The target was a cystatin domain-containing protein from Camelineae, possibly a single domain of it.

Target sequence: MLGRVYLSYEVGSFPKNLIPPHIRRDENKEPKYTTQQECVMMRRQVRKSKGFDIDFTQFRSVFNYRPVNFDCKEYSLAPETTRGLLERLSRNSLKNYNKEWFTEYEFLNVVKANSYMCSGRMYFITFEVRDPYDNLPKLFQARVRYYYDVTDDYILCRPKPNQKVKCVGTAKTHKR

Starting minibinder: MVEFSAATLFIIENLKSLKKTYRRKKGKNVSDSKIEEYLRIQIRQELGKLASDEIIDEMVKEVIK

All structures and all gains or losses in binding described here came from computation, and none was checked by experiment.

Trial 1, I11F/S17M/K34R, gave a poorer predicted binder than the starting design. Binder I11 had packed on target M117, S17 had made a backbone hydrogen bond to target S119, and K34 had only grazed target D149. The variant could not be placed reliably, so the cause remained unclear.

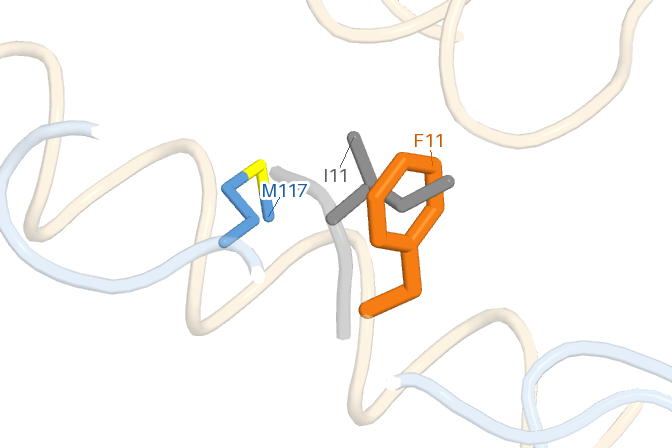
I11F beside target M117, with the old side chain in gray, the new one in orange and target residues in blue. In every panel, a dashed line is a polar contact in that particular model; only those that persist from model to model count as bonds in the text.

In trial 2, L15M/K26Y/Y38Q was predicted to bind far more weakly. Binder L15 had lacked a steady contact, K26 had rested on target V150, and Y38 had packed on target L77 and D149, hydrogen-bonding to the latter. No dependable complex emerged to show which substitution mattered.

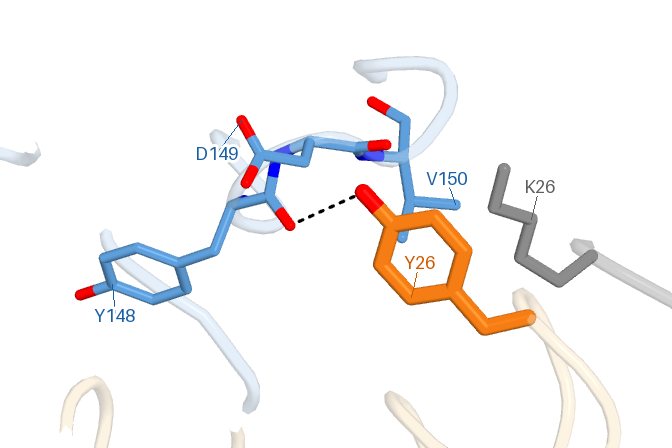
K26Y with target Y148, D149 and V150.

Trial 3, K25H/K34R/I41A, left predicted binding about the same. H25 kept the lysine's packing on target V150 but lost target Y147 and the salt bridge to D153. A41 still touched target L77 but no longer Y148, while R34 formed a salt bridge with target D149. Gains and losses may have cancelled, and the starting design remained the running best.

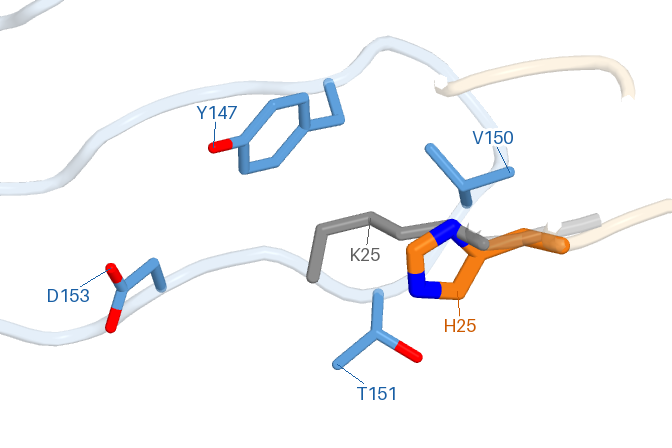
K25H with target Y147, V150, T151 and D153.

Y38G, in trial 4, had essentially no predicted effect and was not kept. Glycine gave up the tyrosine's contacts with target L77 and D149 and scarcely reached Y148. Other binder residues filled in, with L18 packing on target Y148, K34 on D149 and E37 on L77, which suggested that the ring was dispensable.

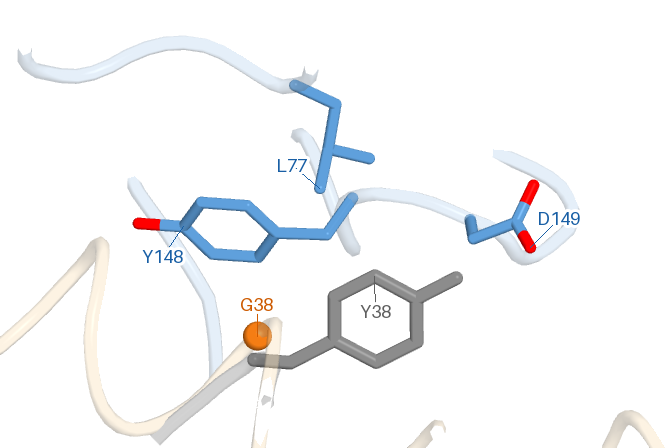
Y38G with target L77, Y148 and D149.

Trial 5, Y38A, produced a better predicted binder, which became the running best. The alanine in helix 2 packed on target Y148, as did binder L18, although Q42 lost that contact. Binder E37 gained packing on target L77, and Q45 on R121. Alanine may have outdone glycine because it also cleared the ring away, yet offered a methyl group for packing and better suited a helix.

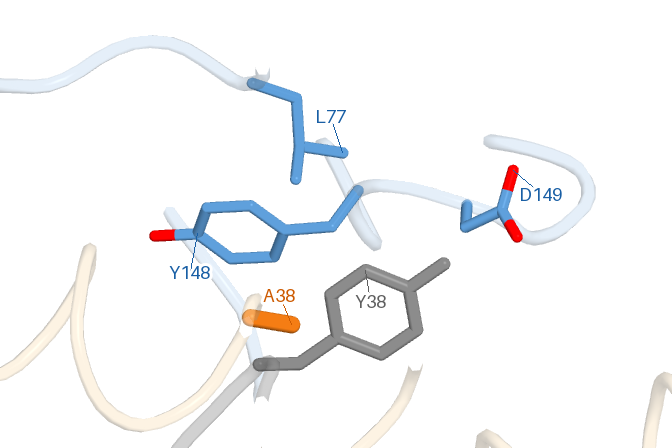
Y38A with target L77, Y148 and D149.

For Q42H in trial 6, the predicted effect was strongly negative. The binder's glutamine had packed on target M117 and hydrogen-bonded to the backbone of C118 and G120. The model found no convincing arrangement with histidine, whose rigid ring perhaps could not reproduce those bonds in these surroundings.

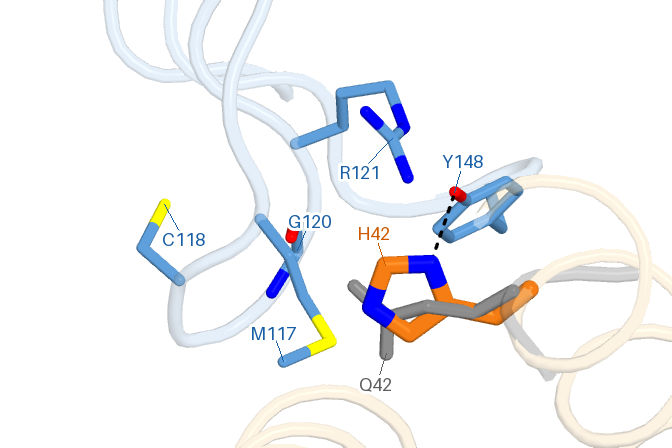
Q42H with target M117, C118, G120, R121 and Y148.

Trial 7 introduced R44F/Q45N/E46D, and predicted binding was much weaker. Binder R44 had only brushed the target, but Q45 had hydrogen-bonded to target R121, Y123 and Y148, and E46 had formed salt bridges with R66 and R121. Shortening both side chains could have put these partners out of reach, though no reliable structure was available to confirm it.

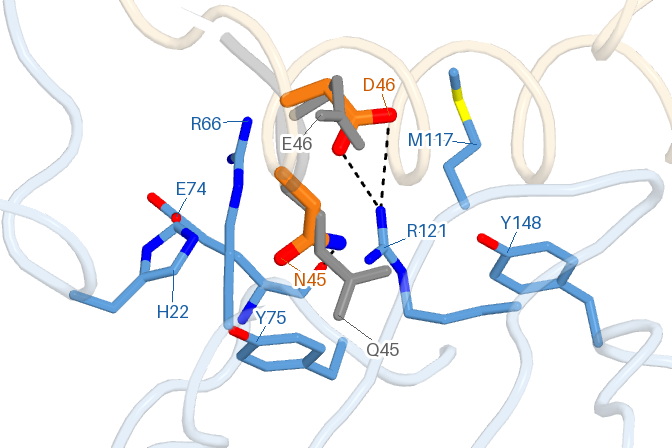
Q45N/E46D with target residues including R66, Y75, R121 and Y148.

With I11S/Q42M/Q45M, trial 8 was far less likely to bind, by the model. Serine removed much of the hydrophobic side chain that had met target M117, and the methionines could not supply the glutamines' side-chain hydrogen bonds. The binder's placement was uncertain, and the three effects could not be separated.

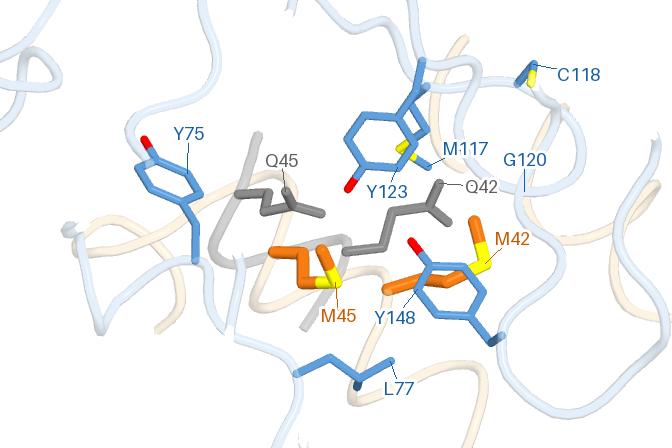
Q42M/Q45M with target residues including Y75, M117, G120 and Y148.

L18I/K25M/Q42K, in trial 9, was a much poorer predicted binder. The substitutions reshaped the binder leucine that had packed on target Y148, removed the charge paired with target D153, and put a positive charge near target R121. Any of these might have contributed, as the complex could not be modelled with confidence.

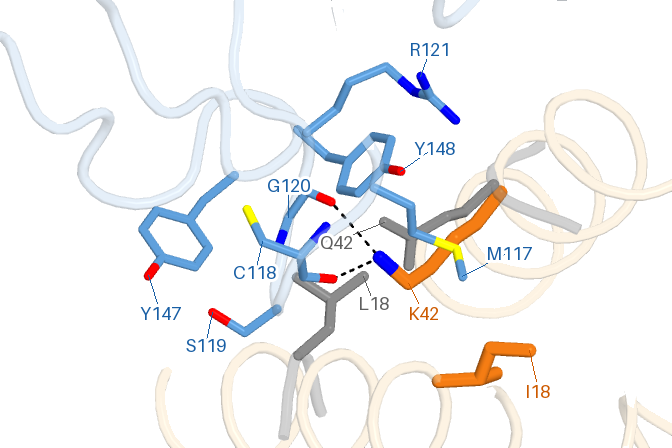
L18I/Q42K with target M117 through R121, Y147 and Y148.

Trial 10 tested Q42R, and predicted binding fell sharply. No trustworthy pose remained. A long, positively charged side chain plausibly fitted badly where the glutamine had met target M117 and the backbone of C118 and G120, close to the target's own R121.

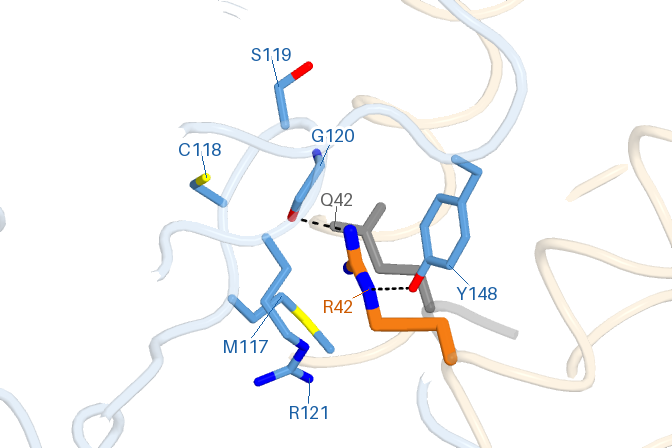
Q42R with target M117 through R121 and Y148.

In trial 11, S17A/Q42M/K49I was predicted to bind more weakly. A17 kept only the backbone hydrogen bond to target S119. M42 packed on target M117, G120 and Y148 but lacked the glutamine's hydrogen bonds, and I49 gained a contact with target L18. Elsewhere, binder L18 left target Y148, and Q45 lost its bond to target Y123. The added packing apparently did not make up for these losses.

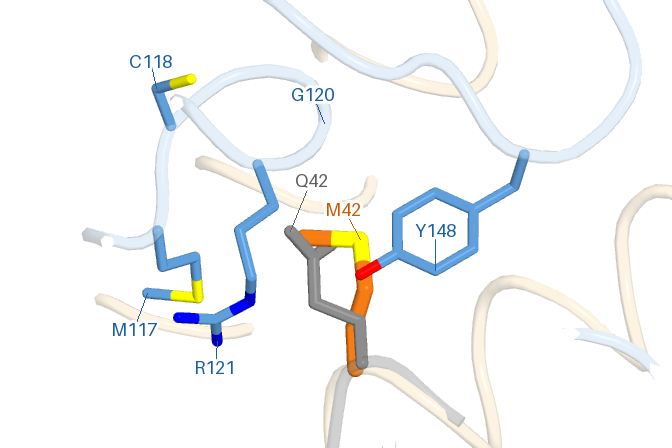
Q42M with target M117, C118, G120, R121 and Y148.

Trial 12, Q42H/Q45M/L50M, had a positive predicted effect and replaced Y38A alone as the running best, with that alanine retained. H42 packed on target G120, Y146 and Y147 and hydrogen-bonded to the Y147 backbone. M45 exchanged the glutamine's polar network for packing on target Y146, while loop residue M50 added target I19 to its contacts with Y9, F14 and L18. In helix 1, binder N14 and Y22 gained hydrogen bonds to the target backbone and L15 reached target M117, though a few packing contacts were lost.

Q42H alone had been strongly unfavorable in the predictions, so its effect depended on its partners. Replacing Q45, one helical turn away, may have let the histidine settle differently, but no variant separated this from L50M.

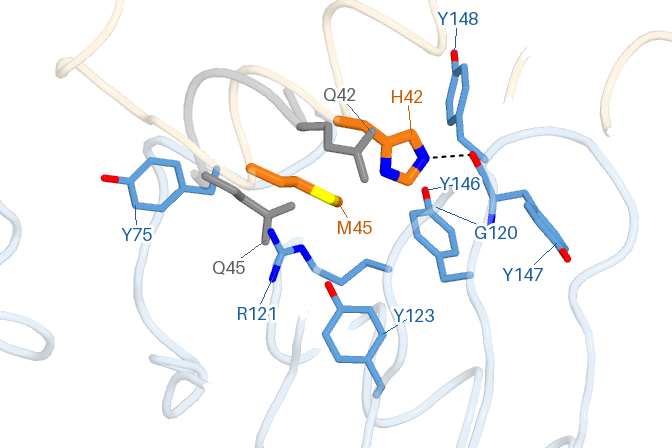
Q42H/Q45M with target residues including G120, R121, Y146 and Y147.

A7L/F10E/D57E, in trial 13, made predicted binding far weaker. L7 packed on target S8 and Y9, which the alanine had hardly reached, and position 57 still had no steady contact. E10 remained against target Y6, but a carboxylate was probably a poor substitute for an aromatic ring there. Despite some new contacts elsewhere, binder N14 and Y22 lost their bonds to the backbone of target S119 and Y148, and binder L18 lost target Y147.

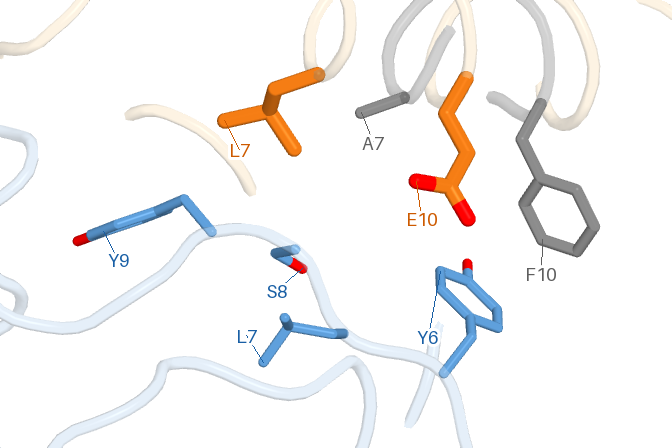
A7L/F10E with target Y6, L7, S8 and Y9.

The trial 14 variant, I11E/L18G/K25V, was much less likely to bind, according to the model, and had no credible placement. Binder I11 had packed on target M117, L18 on S119 and Y147, and K25 on Y147 and V150 while pairing with D153. Adding a charge at the first site and cutting back the other two probably stripped helix 1 of much of its hold.

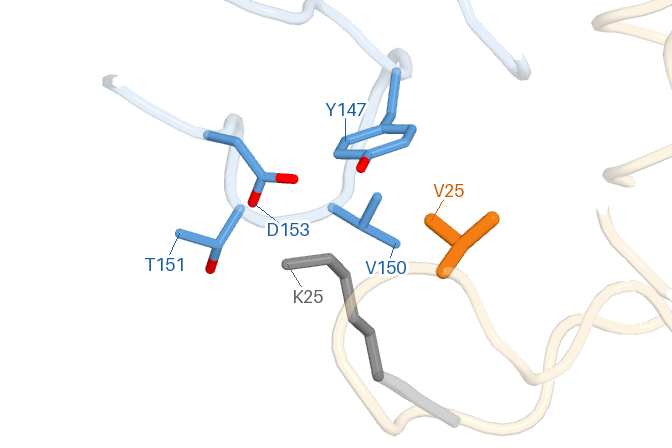
K25V, overlaid on the earlier design's pose, with target Y147, V150, T151 and D153.

Trial 15, A7L/T21V/K26L, was predicted to bind more tightly and became the running best. L7 packed on target S8, V21 kept the threonine's contact with target Y147, and L26 stayed on target V150 while giving up a hydrogen bond to the D149 backbone. Binder N14 regained packing on target C118, though N14 and S17 each lost a bond to target S119. More hydrophobic contacts may have outweighed the polar losses, but no substitution was isolated. The reappearance of A7L suggested that it alone had not caused the decline in trial 13.

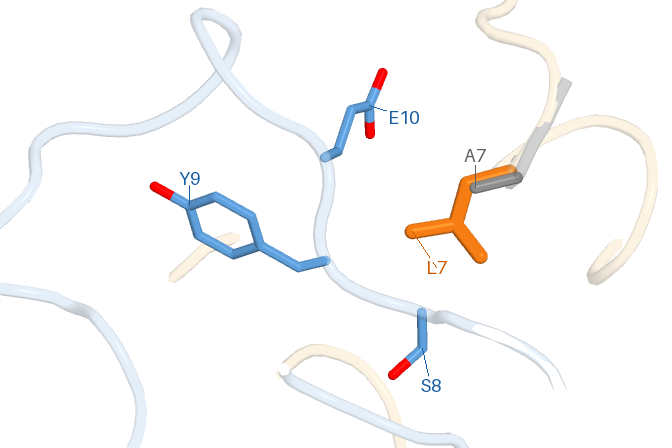
A7L with target S8, Y9 and E10.

The best design overall carried A7L/T21V/K26L/Y38A/Q42H/Q45M/L50M. It was a far better predicted binder than the start, with a confidently modelled interface.

Final sequence: MVEFSALTLFIIENLKSLKKVYRRKLGKNVSDSKIEEALRIHIRMELGKMASDEIIDEMVKEVIK

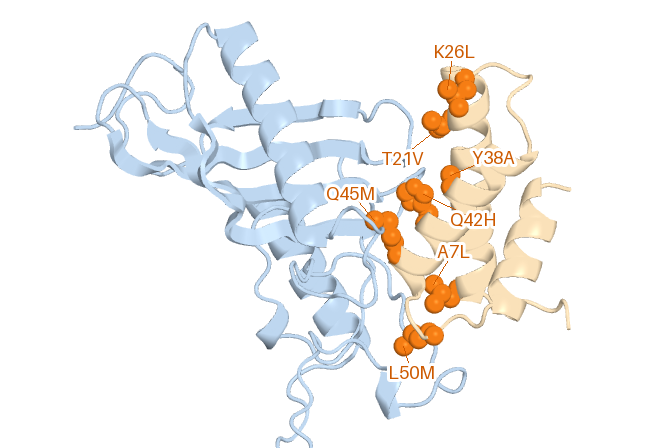
The final complex, with the target in pale blue, the binder in pale orange and side chains that differ from the start as orange spheres.

For this target, the predictions favored a largely hydrophobic face on helix 1: binder F10 on target Y6, I11 and L15 on M117, L18 and V21 on Y147, and Y22 and L26 on V150. On helix 2 they favored a small alanine at 38, I41 against target L77 and Y148, and H42 together with M45 around target Y146, accompanied by loop residue M50 on target F14 and L18. Long charged side chains supplied the salt bridges, chiefly binder E46 to target R66 and R121 and K25 to D153, with K34 to D149 and K49 to E74.

The predictions argued against arginine at binder position 42, or histidine there without its partner substitutions. Less certainly, because these changes came in combinations, they also disfavored lysine at 42, acidic or small polar replacements at 10 and 11, glycine at 18, and shorter polar side chains at 45 and 46.